Nanobody swaps against GldC

The target is the bacterial gliding motility protein GldC: MMKKTRITIDVTLDKNHVPDQLSWSAPDGGIDKQETHAMFLSTWDKQAQESARIDLWTKEMPVDQMRVFVHQTLVGIRNSYMKATQDVEMGEAFQQFCDYFSSEHKLGKAQKTKDSN

The starting binder is a nanobody, numbered sequentially along its chain: QVQLQESGGGSVQAGGSLRLSCVASGSIGNIGDMDWYRQAPGKQRELVAGITLVLIAIYGDFVKGRFTISRDNAKNTVYLQMDSLKPEDTAVYYCAAEIYRYVTGVEIYWGHGTQVTVSS

This is the structural model for those sequences.
Amino acid sequence: MMKKTRITIDVTLDKNHVPDQLSWSAPDGGIDKQETHAMFLSTWDKQAQESARIDLWTKEMPVDQMRVFVHQTLVGIRNSYMKATQDVEMGEAFQQFCDYFSSEHKLGKAQKTKDSN
Amino acid sequence: QVQLQESGGGSVQAGGSLRLSCVASGSIGNIGDMDWYRQAPGKQRELVAGITLVLIAIYGDFVKGRFTISRDNAKNTVYLQMDSLKPEDTAVYYCAAEIYRYVTGVEIYWGHGTQVTVSS
Repeated sequence: MMKKTRITIDVTLDKNHVPDQLSWSAPDGGIDKQETHAMFLSTWDKQAQESARIDLWTKEMPVDQMRVFVHQTLVGIRNSYMKATQDVEMGEAFQQFCDYFSSEHKLGKAQKTKDSN
Repeated sequence: QVQLQESGGGSVQAGGSLRLSCVASGSIGNIGDMDWYRQAPGKQRELVAGITLVLIAIYGDFVKGRFTISRDNAKNTVYLQMDSLKPEDTAVYYCAAEIYRYVTGVEIYWGHGTQVTVSS
């Protein structure tokens, strides 16, 4: 039995065609026009064996939040890579870079009280 | 503190069914993927099934349509319906959740596991 599901991305552009608002929906997941400020999308063209990427962020996305977003994205990609390939050695090396990225940008050091719970 | 609590394990005859549940609780923030893994004695832990926050599922090759993963985002709960069970499905089944936090980054939390025993 085949099921179809839909993920929708809505981009509101200003007069210079720069993203002003981003939102997304996935009704099967209970997500309806959830606002966001950044979205990275990578698709795989099977015949060309190439990726196509659409990376969006609003003009109000702060640089410090972009760093956090990129770090979380890297860890998520590492986790998905591990699920798809079971490549433990590369997964560990990948995590080491994620940890390096976080340390070099001092992510998490300003939020000490949240760690205690 | 995030806690994952599995339930629904037990003993069943070959050909039978079991339904596993796992509830995430505590300071959970945003949950990404929720997964089921299993580990039999002397073997490596292996992915049984995973499901995204938008309810798109993946399965390990050995499942061959016998198991169905599902998820209720409002309850932070993932389920595994296990049908047509075989003795080789005997293992401890673990729930895992990918948790996104600003302070600590991204972590995978694991439950304590629930035993599934399938006798011939």

All structures and binding effects here come from computation, so they are predictions and not laboratory findings.

1. Y102D versus the starting design, our first template: predicted to be equivalent. Tyr102, in the binder's CDR3 loop, rests against Val68 on a target helix. The shorter, charged aspartate finds no lasting partner, while binder Leu53 picks up target Ile31. At this stage the ring seems dispensable, and the template stays.

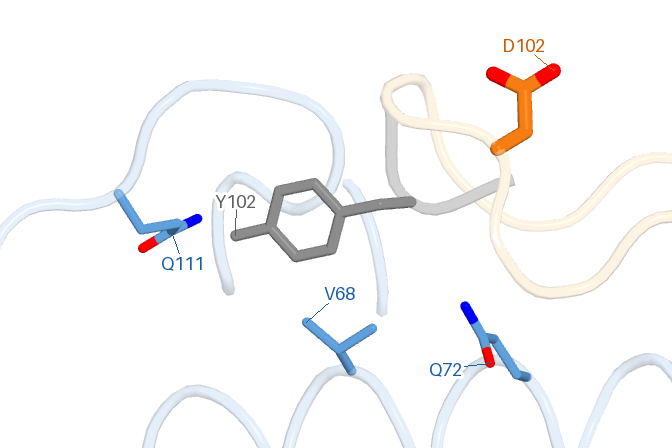
Y102D near target Val68, Gln72 and Gln111, with the old side chain gray, the new one orange and target residues blue. In every panel, a dashed line is a polar contact in that particular model; the text counts only contacts that most of the models share.

2. Predicted affinity after I108L: unchanged. Ile108 of CDR3 lies against the target's Asn79. Leucine, the same size but branched differently, lets that contact lapse, which suggests it contributes little. We keep the isoleucine.

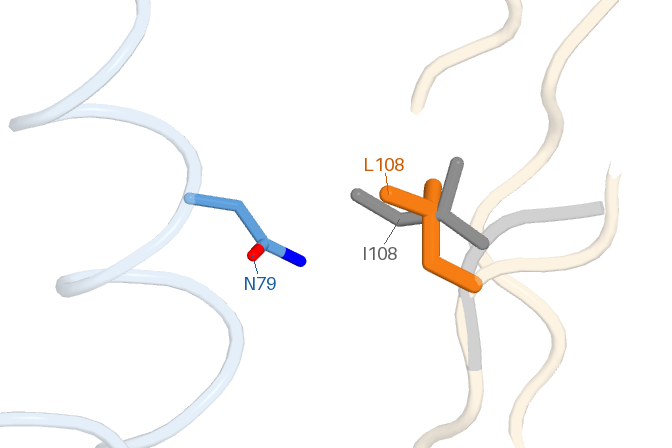
I108L beside target Asn79.

3. If we make Y100Q, binding is likely to be comparable. In CDR3, Tyr100 leans on target Gln72, which glutamine only grazes. Binder Leu53 loses target Trp24 and binder Val106 loses Gln72. Meanwhile, binder Glu98 trades its hydrogen bond to target Asn79 for a salt bridge with Lys83, and binder Val103 gains a backbone hydrogen bond to target Ser102. Gains and losses may cancel, and the template stands.

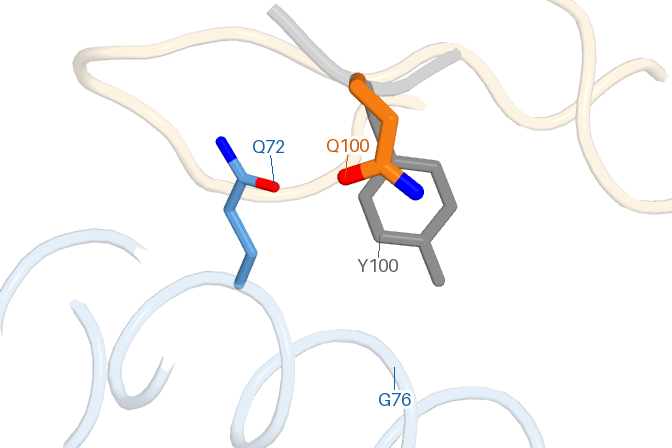
Y100Q with target Gln72 and Gly76.

4. The computed verdict on I56M with T104E is improved binding. In CDR2, Ile56 touches target Thr5, whereas the longer methionine settles against hydrophobic Ile7. In CDR3, Thr104 has no regular partner, but glutamate lies along target Lys112, and binder Glu107 gains a salt bridge to Lys109. Both a greasier contact and an acid near lysines make chemical sense, though we cannot divide the credit. Both swaps enter the template.

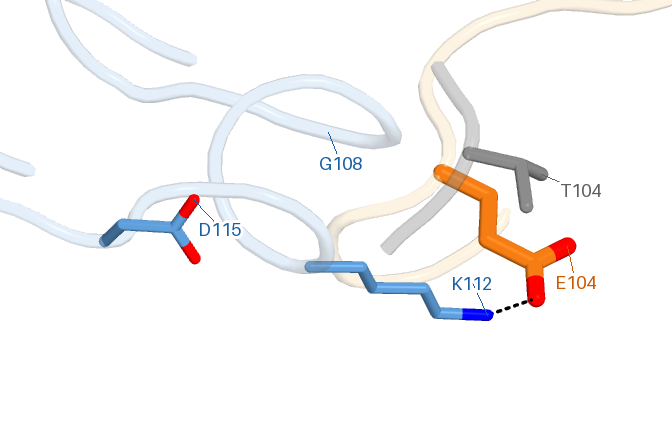
T104E with target Gly108, Lys112 and Asp115.

5. With D33T in place, the binder is predicted to underperform the template. Asp33, in CDR1, forms a salt bridge with Lys83 on a target helix. Neutral threonine merely brushes that lysine, and the bridge from binder Glu107 to target Lys109 also goes. Negative charge at position 33 seems to matter, and Asp33 stays.

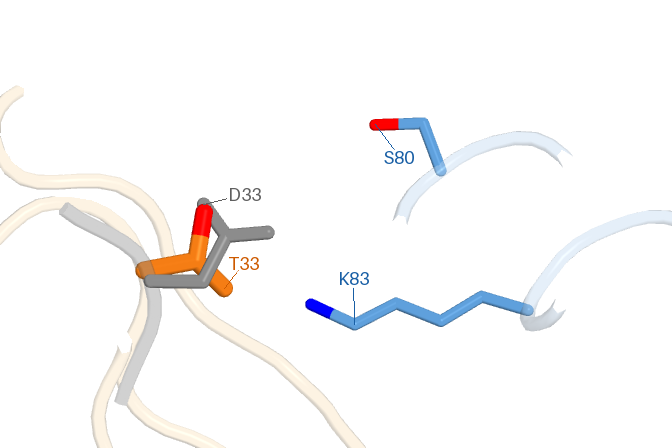
D33T with target Ser80 and Lys83.

6. V103D versus the template: stronger in the model. Val103 of CDR3 only skims target Gly108 and Lys109. Aspartate skims the same pair plus Lys112, with no steady salt bridge, so direct contacts explain little. A plausible reading is longer-range attraction between the added acid and the two lysines. We carry Asp103 forward.

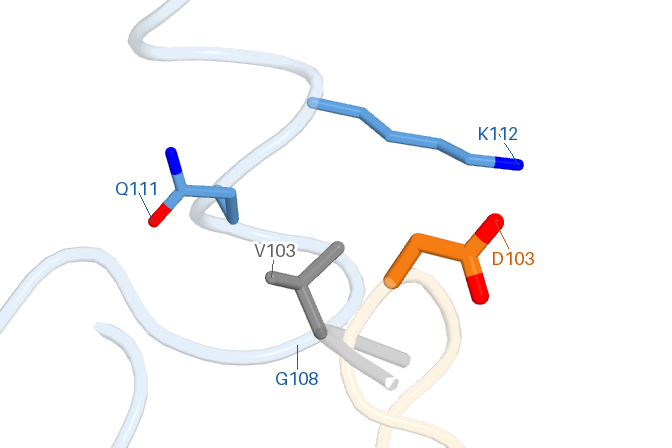
V103D near target Gly108, Gln111 and Lys112.

7. Predicted affinity after D33G and L55H: sharply reduced. Glycine leaves nothing of Asp33's bridge to target Lys83. In CDR2, Leu55 lies against target Asp28, while histidine hydrogen-bonds to that residue's backbone instead. Binder Ile58 moves onto Lys83, but the framework's Asn73 loses its hydrogen bond to the backbone of target Gly29. The missing acid is a natural suspect, though histidine may share the blame. Neither swap is kept.

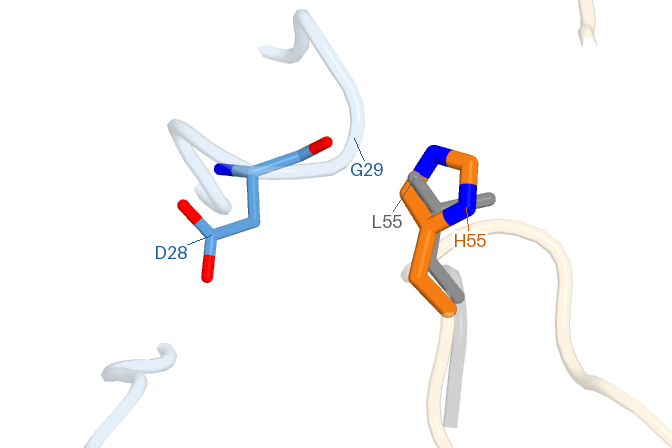
L55H with target Asp28 and Gly29.

8. If we combine D33T and Y102F, binding is likely to be much poorer. This time Thr33 hydrogen-bonds to target Lys83, and binder Leu47 and Ile58 close in on it, but the charge pair is gone. Tyr102 sits against target Val68 and Gln111; phenylalanine, lacking the hydroxyl, just grazes Gly108. Binder Glu104 and Glu107 lose their bridges to target Lys112 and Lys109. The drop exceeds that of D33T alone, but the template has changed since, so Phe102's share is uncertain. We discard the pair.

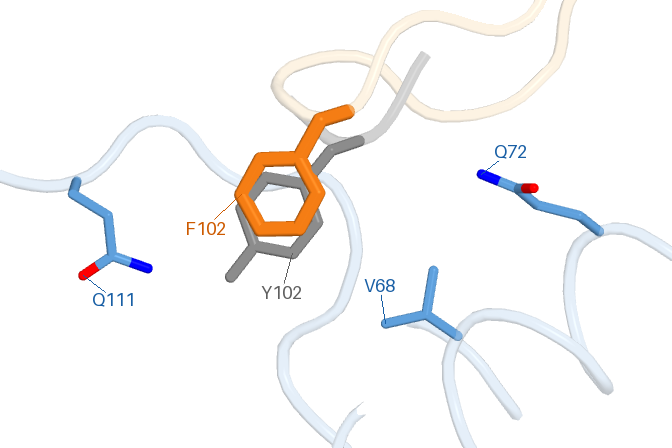
Y102F with target Val68, Gln72 and Gln111.

9. The modelled verdict on I58F is unchanged binding. Ile58 of CDR2 makes only glancing contact with target Lys83, and the larger ring does no more. Binder Tyr102 slips off target Val68 with no evident penalty. Extra bulk here seems to buy nothing, so Ile58 remains.

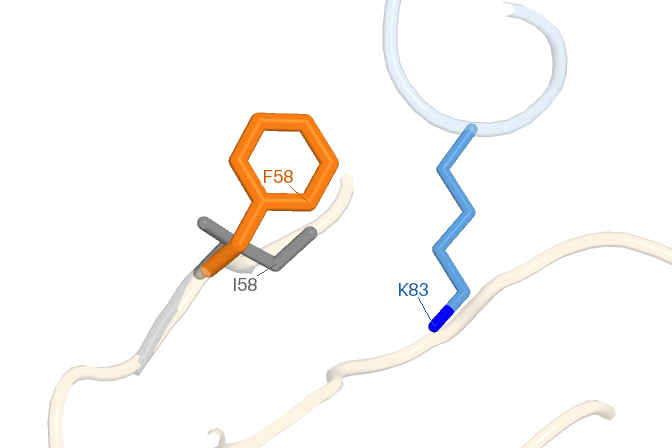
I58F beside target Lys83.

10. With D33N and Y102G in place, the binder is expected to fall short of the template. Asparagine has aspartate's shape without its charge, and the salt bridge fades to light contact with target Ser80 and Lys83. Gly102 gives up the ring's contacts with target Val68 and Gln111 but makes a backbone hydrogen bond to Gln72. Binder Asp103 takes over Val68 and bonds backbone to backbone with target Gly108, while binder Glu104 and Glu107 lose their lysine bridges. Lost charge pairs may outweigh those gains, although neither swap is isolated. The template holds.

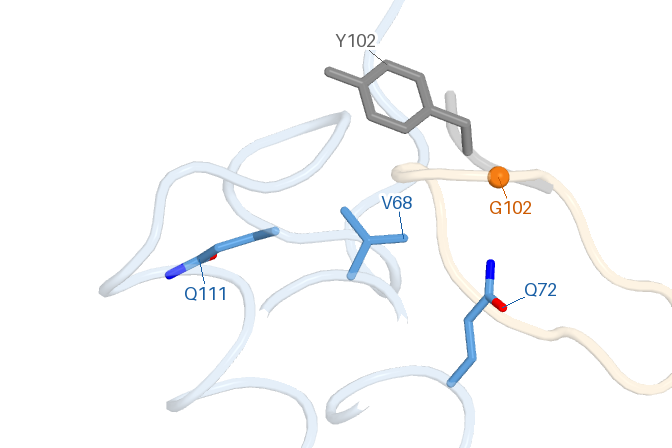
Y102G with target Val68, Gln72 and Gln111.

11. D103R plus I108L versus the template: predicted to be weaker. Asp103 hovers near target Lys109 and Lys112; arginine brings positive charge there, though its backbone bonds to that of target Gly108. The bridge to Lys112 passes from binder Glu104 to Glu107, and Leu108 again lets go of target Asn79. Since I108L alone made no difference on the starting design, the charge reversal is the likelier cause. We keep neither.

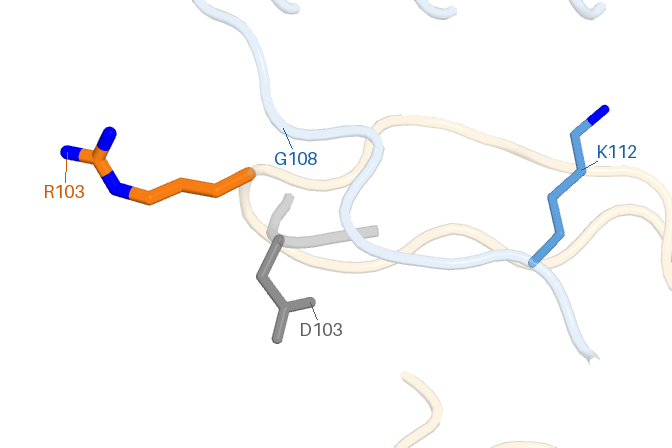
D103R with target Gly108 and Lys112.

12. Computed affinity after T52N and R101S: improved. Position 52 in CDR2 has no lasting target contact as threonine or asparagine, and position 101 in CDR3 only brushes target Gln72 as arginine or serine. Elsewhere, binder Tyr102 gains a backbone hydrogen bond to target Gln111, and binder Ile108 leaves Asn79. The swapped residues' own contacts do not explain the result. Shedding a positive charge or reshaping a loop might help. Both swaps join the template.

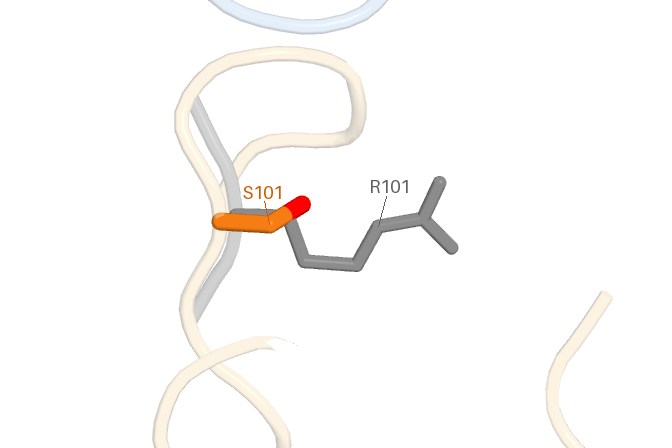
R101S, with no target residue close enough to be drawn.

13. If we make Y100K and G105E, binding is likely to be far poorer. Lys100 lies against target Gln72 just as the tyrosine does. Gly105 of CDR3 lightly touches target Gly108 and Lys109, whereas glutamate presses on Lys109 and hydrogen-bonds to its backbone and to target Ser102. Yet binder Tyr102 loses Val68 and its backbone bond to Gln111, and binder Asn73 loses Gly29. The added positive charge or the loss of glycine's flexibility could be responsible. The template stays.

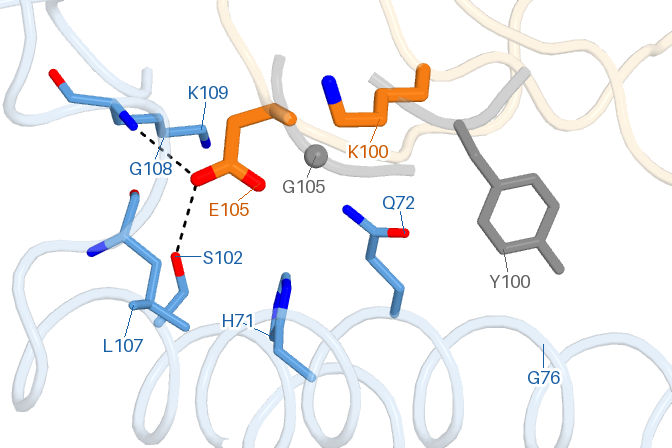
G105E and Y100K among target His71, Gln72, Gly76, Ser102, Leu107, Gly108 and Lys109.

14. The predicted verdict on V106Y is greatly reduced binding. Val106 of CDR3 nestles against Gln72 and Val75 on the target's helical surface. Tyrosine touches the same pair, and binder Asp35 and Ile108 add contacts with target Lys83 and Asn79. But binder Asn73 again loses Gly29, and binder Tyr102 loses Val68 and its backbone bond to Gln111. The ring is probably too large for this spot and displaces other parts of the binder. Val106 stays.

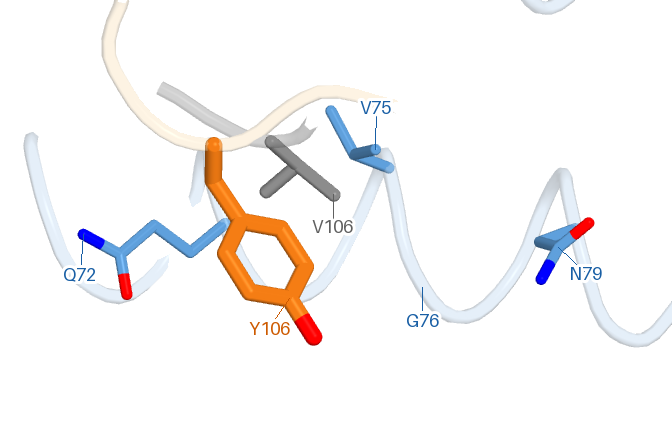
V106Y with target Gln72, Val75, Gly76 and Asn79.

15. With V54I in place, the binder is predicted to match the template. Val54 of CDR2 rests on Trp24 and Ala26 in a target strand. Isoleucine keeps both and also reaches Ile7 and Gly29. This largely nonpolar patch apparently has room for another carbon but does not reward it, so we keep valine.

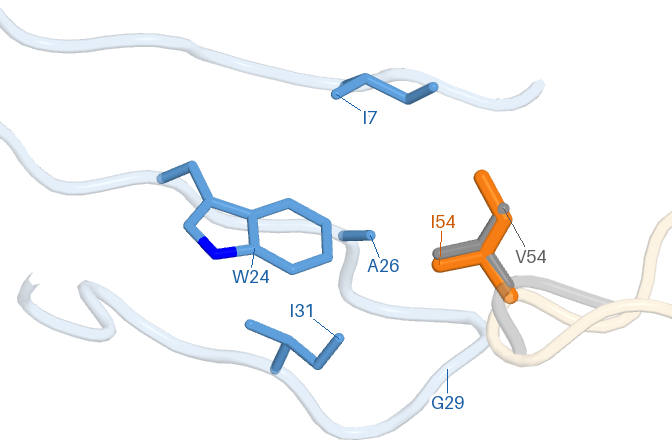
V54I with target Ile7, Trp24, Ala26, Gly29 and Ile31.

16. E98D versus the template: equivalent in the model. Glu98 of CDR3 lies against target Asn79 and hydrogen-bonds to it. The shorter aspartate keeps that bond and adds a bridge to Lys83, while binder Ile108 returns to Asn79. Perhaps another acid adds little when binder Asp33 and Asp35 already engage that lysine. Glu98 remains.

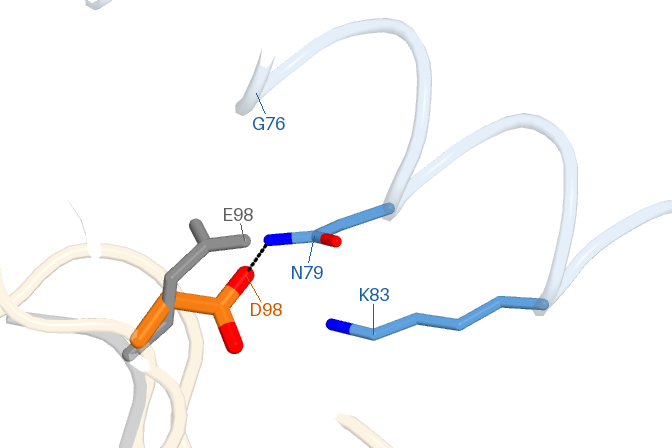
E98D with target Gly76, Asn79 and Lys83.

17. Predicted affinity after D35M and G105Q: sharply reduced. Asp35 of CDR1 bridges to target Lys83, which uncharged methionine scarcely reaches. Binder Glu98 turns to that lysine, giving up its bond to Asn79. Unlike the lightly engaged glycine, Gln105 lies against target His71 and hydrogen-bonds to Ser102, but binder Tyr102 loses both hydrogen bonds to target Gln111. Either the missing acid or a crowded loop could explain the drop, and we take neither swap.

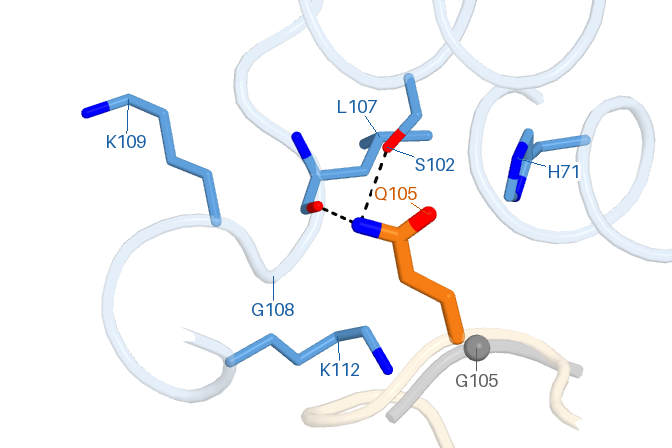
G105Q among target His71, Ser102, Leu107, Gly108, Lys109 and Lys112.

18. If we make Y100W and V106L, binding is likely to be much poorer. Tyr100 leans on target Gln72, but tryptophan hardly meets it. Leu106 keeps valine's contact with target Val75 and loses Gln72, and binder Tyr102 comes away from target Gln111 altogether. Both swaps enlarge side chains facing the same helix, so crowding is plausible, though we cannot assign it to either. The template is unchanged.

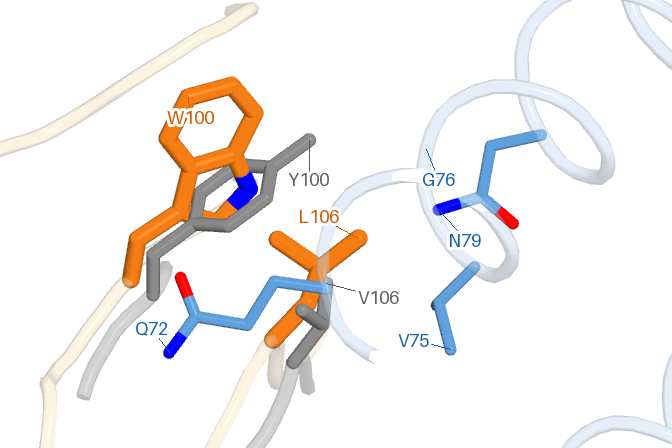
V106L and Y100W with target Gln72, Val75, Gly76 and Asn79.

The best design overall is design 12, carrying T52N, I56M, R101S, V103D and T104E. It is predicted to bind far better than the start, with a confidently modelled interface.

Its sequence is: QVQLQESGGGSVQAGGSLRLSCVASGSIGNIGDMDWYRQAPGKQRELVAGINLVLMAIYGDFVKGRFTISRDNAKNTVYLQMDSLKPEDTAVYYCAAEIYSYDEGVEIYWGHGTQVTVSS

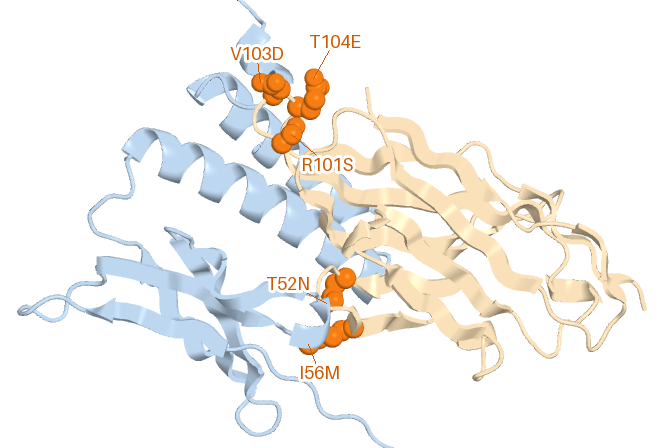
The final complex, with the target pale blue, the binder pale orange and side chains that differ from the start as orange spheres.

So what does GldC want? The predictions favor acids facing its lysines. Binder Asp33 and Asp35 pair with target Lys83, and every design replacing either fares worse, though only position 33 is tested alone. Binder Glu104 and Glu107 pair with target Lys112 and Lys109, with Asp103 helping nearby.

They also favor a compact fit along the target's helices: a small hydrophobic binder Val106 against Gln72 and Val75, and an acid of either length at 98 bonding to Asn79. Binder Tyr100 rests on Gln72, and binder Tyr102 on Val68 and Gln111, although each tolerates a polar swap in the starting design. In CDR2, the favored design uses nonpolar side chains, with Leu53 and Val54 on target Trp24, Leu55 on Asp28 and Met56 on Ile7. Beside them, framework Asn73 bonds to the backbone of target Gly29.

The predictions argue against neutralizing the CDR1 acids or putting a large ring at 106. More tentatively, since these swaps come in pairs, they discourage positive charge at 103 and replacing Gly105. A swap's new contacts count for little if it disturbs the ones around it.